The target is the protease inhibitor Inh from Variibacter gotjawalensis.

Target sequence: MRFRYVIPALILLTACGESTMGRFTTPATPTAQPVASQDMTGRWTFSAVSGASCAMNFTSQGAEGSIKPEGGCPGEMYKSRQFIFDASGLIIRDHTAAPLAQLRSAGSNRFEGQAGAQAVSLSR

Starting nanobody binder, numbered sequentially along its chain: QVQLVESGGGLVQAGGSLRLSCAASGSISGISLMGWYRQAPGKQRELVAAITSGGRIFYADSVKGRFTLSRDNAKNTVYLQMNSLKPEDTAVYYCNVFGNGNYWGQGTQVTVSS

This is the structural model for those sequences.
Amino acid sequence: MRFRYVIPALILLTACGESTMGRFTTPATPTAQPVASQDMTGRWTFSAVSGASCAMNFTSQGAEGSIKPEGGCPGEMYKSRQFIFDASGLIIRDHTAAPLAQLRSAGSNRFEGQAGAQAVSLSR
Amino acid sequence: QVQLVESGGGLVQAGGSLRLSCAASGSISGISLMGWYRQAPGKQRELVAAITSGGRIFYADSVKGRFTLSRDNAKNTVYLQMNSLKPEDTAVYYCNVFGNGNYWGQGTQVTVSS
Repeated sequence: MRFRYVIPALILLTACGESTMGRFTTPATPTAQPVASQDMTGRWTFSAVSGASCAMNFTSQGAEGSIKPEGGCPGEMYKSRQFIFDASGLIIRDHTAAPLAQLRSAGSNRFEGQAGAQAVSLSR
Repeated sequence: QVQLVESGGGLVQAGGSLRLSCAASGSISGISLMGWYRQAPGKQRELVAAITSGGRIFYADSVKGRFTLSRDNAKNTVYLQMNSLKPEDTAVYYCNVFGNGNYWGQGTQVTVSS
């Protein structure tokens, strides 16, 4: 049979061809980044391999947001104030945006990673 | 076992430009963030610019539009192009590489004269 009747969609492609010579799509545009983000809002338990743990209250604003830790956090994690979430996973940062921990998804509502040299997890 | 080599700082007049470079050597696994922080005398260290391994870039509001962060993944090197420099940009600039360890450079001085 012939399929050339359906030439359709193409027209649209041409319309979008933007003629600006600034079309050199710089590589800087990685696809975006949308990220395997997830709404982190809620109360999470942060645990270290040492056995210390604390609750942390997350509030998401897209792929990033704020953290309010409760007492008892292991190591420097009492400084946790914000997070970012992107293709590299979850990065927890202090109030100066310096990194404290990096974690990756490990199933439903669980992240695992490191804070300095210490293995850590975040779950709810 | 990881070494960070910072270069490109120095003295420059206001309105001028500098380019900082930070090359990471040694084995760093799991890099999730690389970037630049700065500390002026008597102040806390603050973020200037950082890039995640997924390519997301963050800038401090005070440098946005004037500084450009870029990365050469093949060389594990991050660059900070600093244009339209102001005396307020005077600080020690530190490279940070964060992964399965948290590594900071020794710092390079940037001084902007008015």

Nothing here is measured experimentally; all structures and binding effects are computational predictions.

Problem: The binder's Asn102, in the CDR3 loop, hydrogen-bonds to the backbone of target Pro99. How does the mutation N102L compare with the starting design?

Solution: It ranks far lower, with no reliably predicted binding pose, so the starting design remains the current lead. Leucine is similar in size, but its side chain cannot hydrogen-bond, which probably explains the drop.

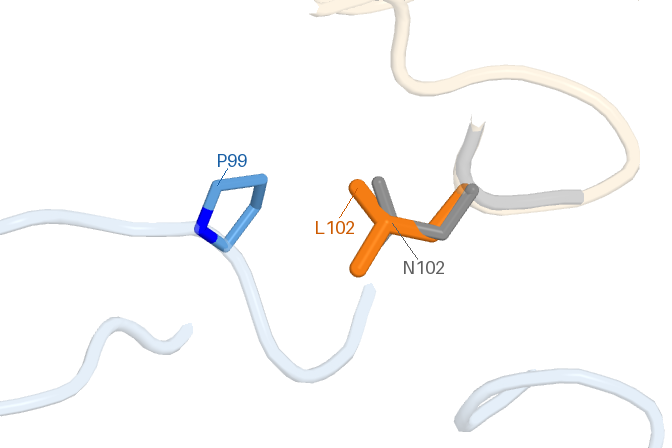
N102L beside target Pro99, with the old side chain in gray, the new one in orange and target residues in blue. Each close-up shows one of several predicted models, with close polar atoms joined by dashes; the text goes by what most predictions agree on, which may be fewer bonds.

Problem: Binder Asn100, also in CDR3, only grazes target Gln102, Gln114 and Gly116. What happens with N100K?

Solution: The variant scores below the current lead, and its placement is uncertain. Lysine's long, charged side chain may be awkward in a spot that suits a compact, neutral one.

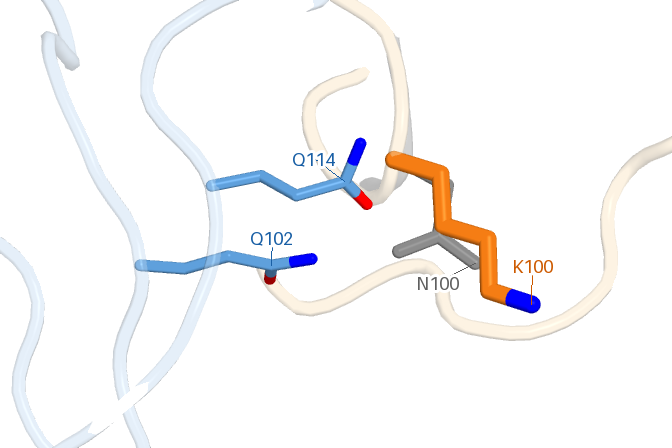
N100K with target Gln102 and Gln114.

Problem: In CDR3, binder Phe98 lies across the target stretch Pro99, Leu100, Ala101 and Gln102. What does F98M do?

Solution: It ranks lower, and no dependable pose emerges. Methionine is hydrophobic too, but a flexible chain probably covers this surface less well than a flat ring.

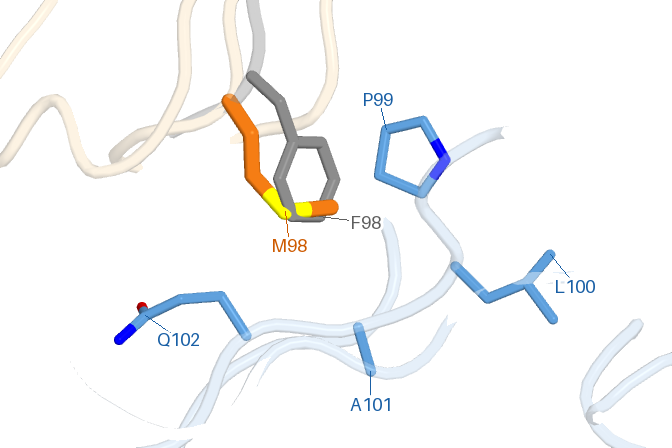
F98M with target Pro99, Leu100, Ala101 and Gln102.

Problem: The backbone of binder Gly30, in CDR1, hydrogen-bonds to target Gln102. How does G30A fare?

Solution: It ranks about level with the current lead and is not kept. Ala30 makes the same bond, which needs no side chain, while binder Leu33 loses contact with target Ile91. The added methyl group seems tolerated.

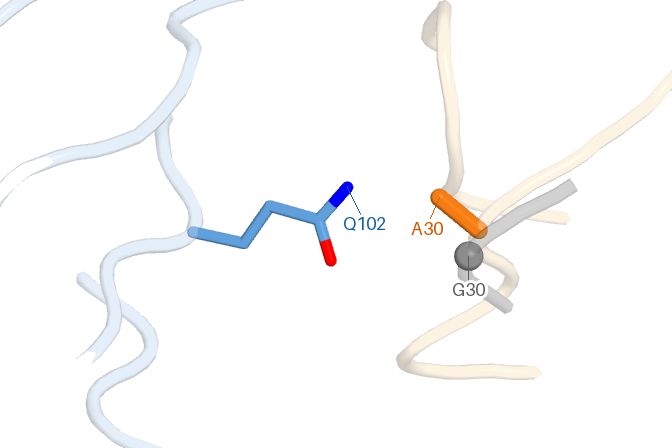
G30A with target Gln102.

Problem: Binder Ser32, in CDR1, sits against target Ile91 and Gln102 and hydrogen-bonds to the latter. What is the effect of S32N?

Solution: This trial scores below the current lead, with an unresolved pose. Asparagine can also hydrogen-bond, but it may be too large for the space serine fills.

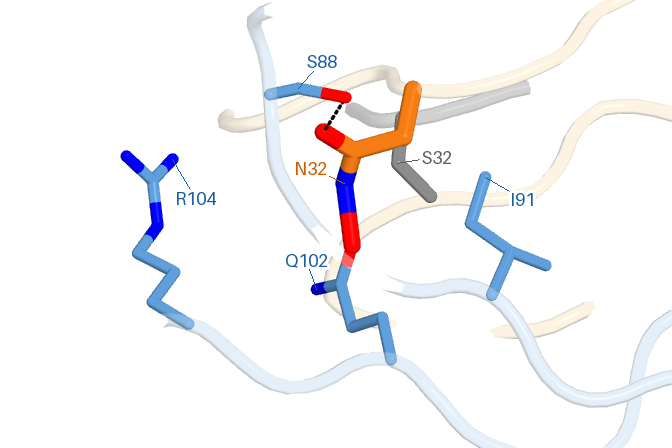
S32N with target Ser88, Ile91, Gln102 and Arg104.

Problem: In CDR2, binder Arg56 forms a salt bridge with target Glu64 and a hydrogen bond to the backbone of target Ala63. Where does R56I rank?

Solution: Far lower, and the binder cannot be placed with any certainty. Isoleucine's side chain can make neither interaction and is probably a poor neighbor for this acidic patch.

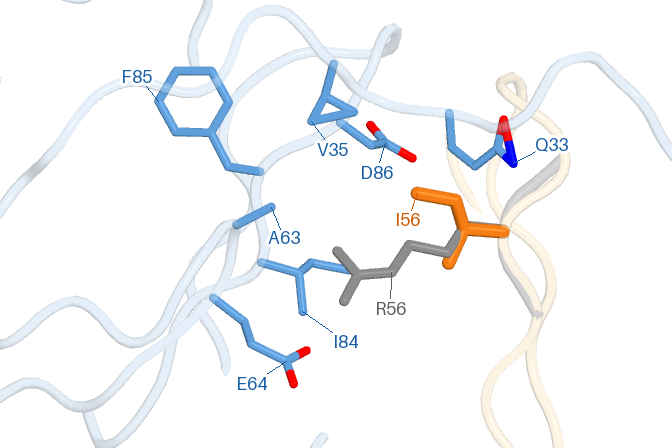
R56I with target Ala63, Glu64, Ile84 and Asp86.

Problem: Binder Asn96, at the base of CDR3, makes only glancing contact with target Pro99. What follows from N96G?

Solution: The design ranks lower and lacks a trustworthy pose. So faint a contact hardly explains that; the asparagine may help hold the loop in shape.

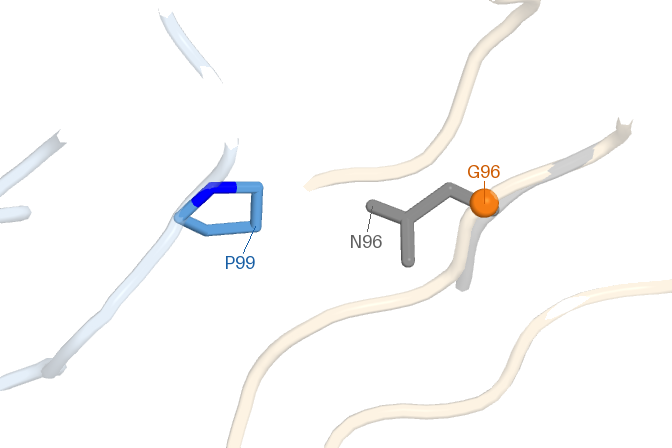
N96G with target Pro99.

Problem: N96S puts a small polar side chain in place of the same binder Asn96, at the edge of target Pro99. How does it compare?

Solution: It scores far below the current lead, again with uncertain docking. Asparagine's particular reach and amide group may matter here, though the contacts do not explain why serine fares worse than glycine.

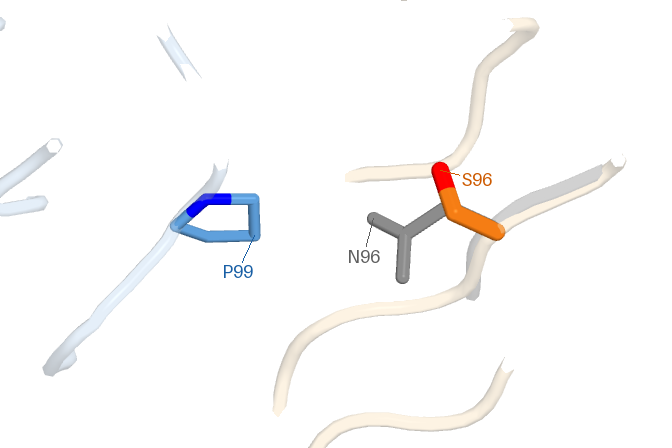
N96S with target Pro99.

Problem: Binder Ser53, in CDR2, just brushes target Ser88. What does S53G bring?

Solution: The ranking is essentially unchanged, and the current lead stands. Gly53 still brushes Ser88, while binder Arg56 loses its bond to the backbone of target Ala63. The serine hydroxyl appears to contribute little.

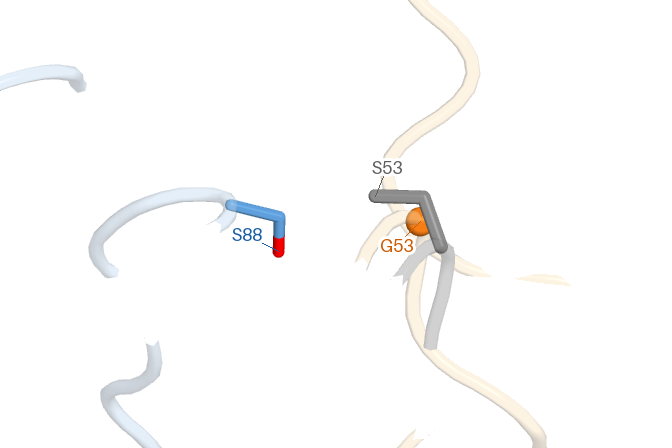
S53G with target Ser88.

Problem: S53R gives binder position 53 a long, positive side chain where serine scarcely reaches target Ser88. What is the result?

Solution: It ranks higher and becomes the current lead. Arg53 rests against Ser88, although it also comes near the similarly charged target Arg104. The fuller contact presumably outweighs any repulsion.

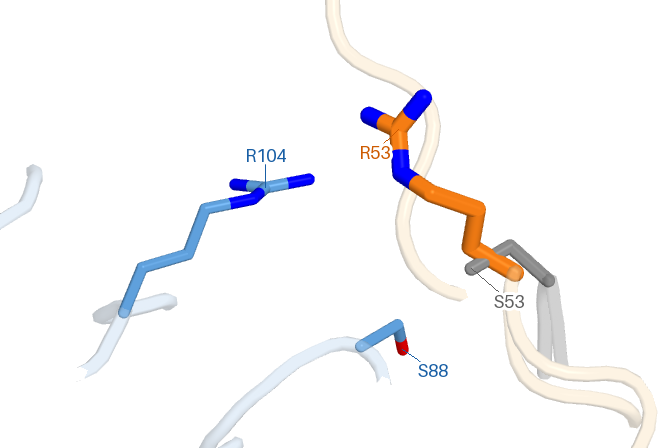
S53R with target Ser88 and Arg104.

Problem: Binder Asn100 still skims target Gln102, Gln114 and Gly116. How does N100W do?

Solution: It scores far below the current lead. Trp100 leans on target Gln114 and forms a backbone hydrogen bond with it, so new contacts alone are no guarantee of a better rank. As with lysine, a larger side chain may strain the loop's fit.

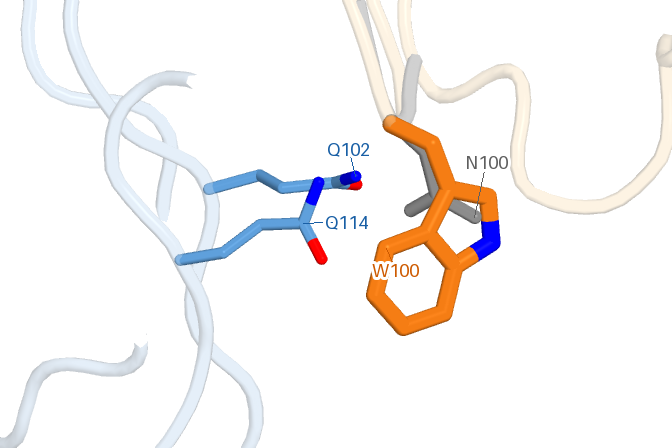
N100W with target Gln102 and Gln114.

Problem: Binder Thr52, in CDR2, hydrogen-bonds to target Asp86. What happens with T52H?

Solution: The variant ranks higher and takes over as the current lead, carrying S53R with it. In a shifted pose, His52 keeps the bond to Asp86 and settles against target Ile84, Ser88 and Ile91, while binder Leu33 leaves Ile91. The ring probably suits this mixed surface because it can both hydrogen-bond and cover hydrophobic side chains.

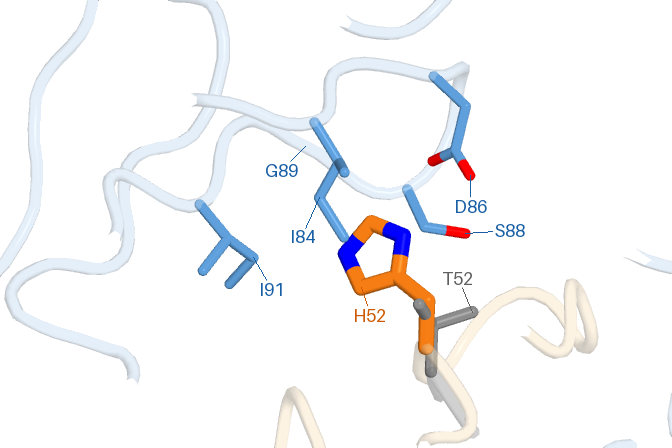
T52H with target Ile84, Asp86, Ser88, Gly89 and Ile91.

Problem: F98Y adds a hydroxyl to binder Phe98, whose ring covers target Pro99 through Gln102. Where does it land?

Solution: Far below the current lead, and without a credible pose. The ring is retained, so the likely trouble is accommodating the extra polar group at its tip.

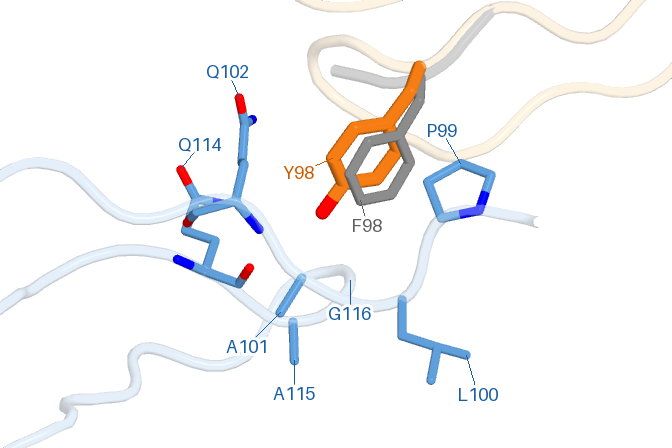
F98Y with target Pro99, Leu100, Ala101 and Gln102.

Problem: With His52 in place, binder Asn100 hydrogen-bonds to target Gln102. How does N100W fare in this setting?

Solution: Once more it ranks far lower, this time with its pose in doubt. Losing that bond may contribute, but tryptophan also ranks poorly where there is no such bond to lose, which points to bulk.

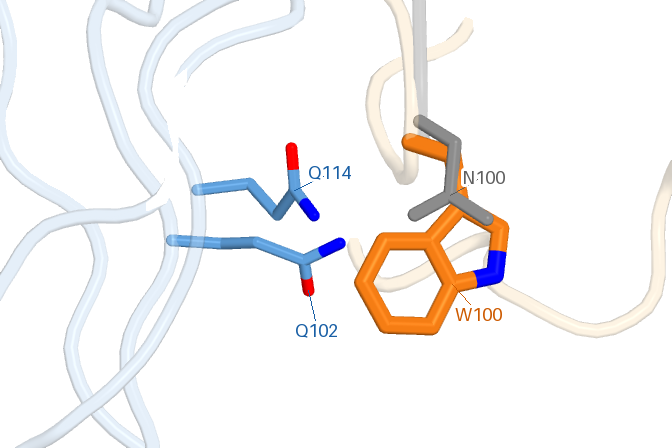
N100W with target Gln102 and Gln114.

Problem: Binder Gly99, in CDR3, uses its backbone to hydrogen-bond to target Gln102. What does G99Q do?

Solution: The mutation scores far below the current lead and leaves the binding mode unclear. Glycine may allow a close approach or a backbone turn that glutamine cannot match.

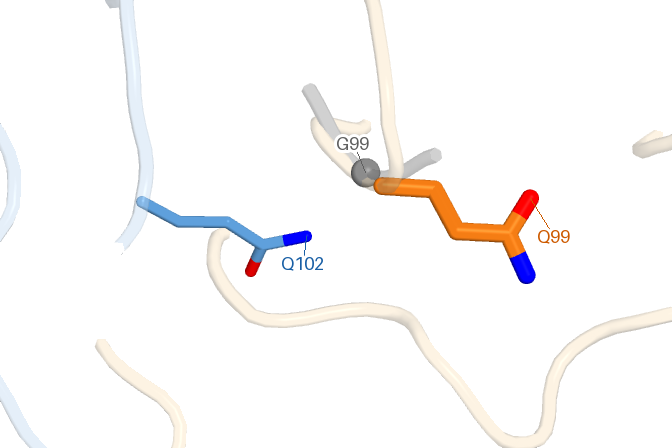
G99Q with target Gln102.

Problem: Binder Phe58, in CDR2, rests on target Glu64 and Ile84. What is the effect of F58Y?

Solution: It ranks higher, joining S53R and T52H in the current lead. Tyr58 keeps the ring contacts and adds a hydrogen bond to target Asp86. The pose shifts, bringing binder His52 snugly against Asp86 and breaking the bond from binder Asn100 to target Gln102. The gain likely comes from giving the new hydroxyl an acidic partner.

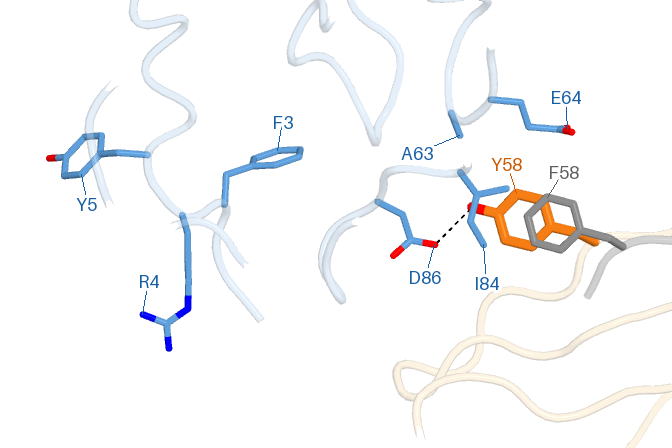
F58Y with target Glu64, Ile84 and Asp86.

Problem: Binder Phe98 now touches target Ile91 as well as Pro99 through Gln102. How does F98Y compare here?

Solution: It again ranks far lower. The binder adopts a different pose, in which Tyr98 contacts target Ile91, Gln102 and Arg104 and hydrogen-bonds to the backbone of target Leu103. The hydroxyl finds a partner, but apparently at the cost of the ring's seat on Pro99, Leu100 and Ala101.

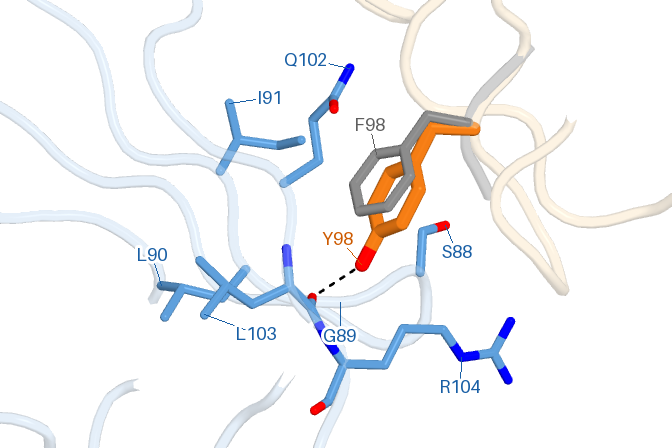
F98Y with target Ile91, Gln102, Leu103 and Arg104.

Problem: Binder Tyr58 lies against target Glu64 and Ile84 and hydrogen-bonds to target Asp86. What follows from Y58A?

Solution: The design scores far below the current lead, with no well-defined pose. Alanine removes both ring and hydroxyl. Together with phenylalanine's result, this suggests that the ring provides the footing and the hydroxyl improves on it.

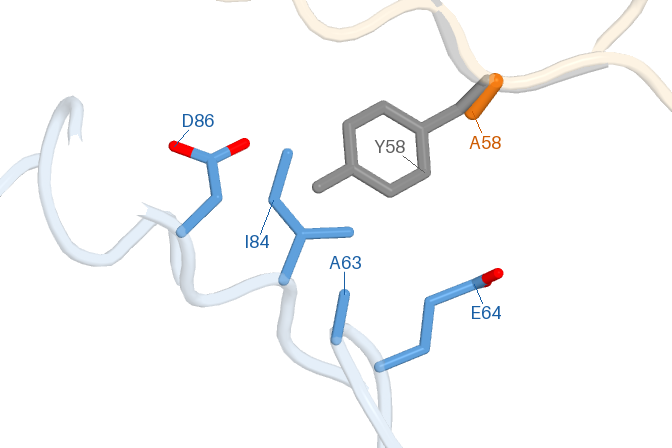
Y58A with target Glu64, Ile84 and Asp86.

The best design overall carries T52H+S53R+F58Y, all in CDR2. It ranks far higher than the starting design, and its interface is predicted with confidence.

Final sequence: QVQLVESGGGLVQAGGSLRLSCAASGSISGISLMGWYRQAPGKQRELVAAIHRGGRIYYADSVKGRFTLSRDNAKNTVYLQMNSLKPEDTAVYYCNVFGNGNYWGQGTQVTVSS

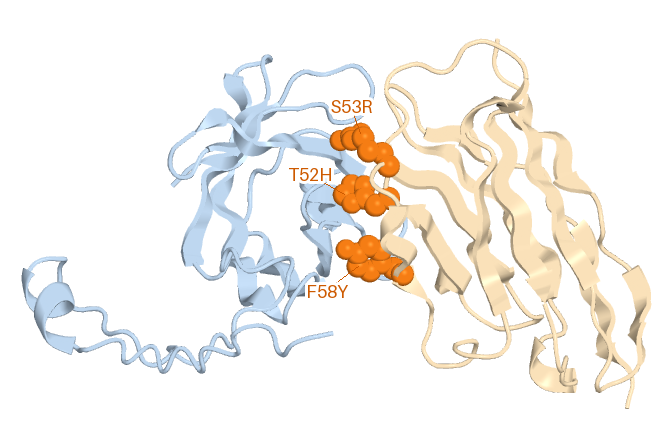
The whole final complex, with the target in pale blue, the binder in pale orange and the side chains that differ from the start as orange spheres.

Around target Ile84, Asp86 and Ser88, the predictions favor rings that can also hydrogen-bond: binder His52 and Tyr58 both cover Ile84 and bond to Asp86. Arginine is favored at binder position 53, despite ending up against target Arg104. It is also preferred to isoleucine at binder position 56, where it finally rests on target Asp86 without its original salt bridge.

Along target Pro99 through Gln102, the predictions favor the binder's original residues. Phe98 supplies a nonpolar ring, while Asn96 and Asn102 meet target Pro99 through side-chain contact and a hydrogen bond, respectively. The small Gly30, Ser32 and Gly99 all hydrogen-bond to target Gln102. Binder framework residues Tyr37, Gln44, Leu47 and Trp104 contact the target loop from His95 to Ala98, though no trial tests them.

The changes to avoid, by these predictions, are larger side chains at binder positions 32, 99 and 100, smaller ones at 58 and 96, aliphatic replacements at 56 and 102, and either methionine or tyrosine at 98.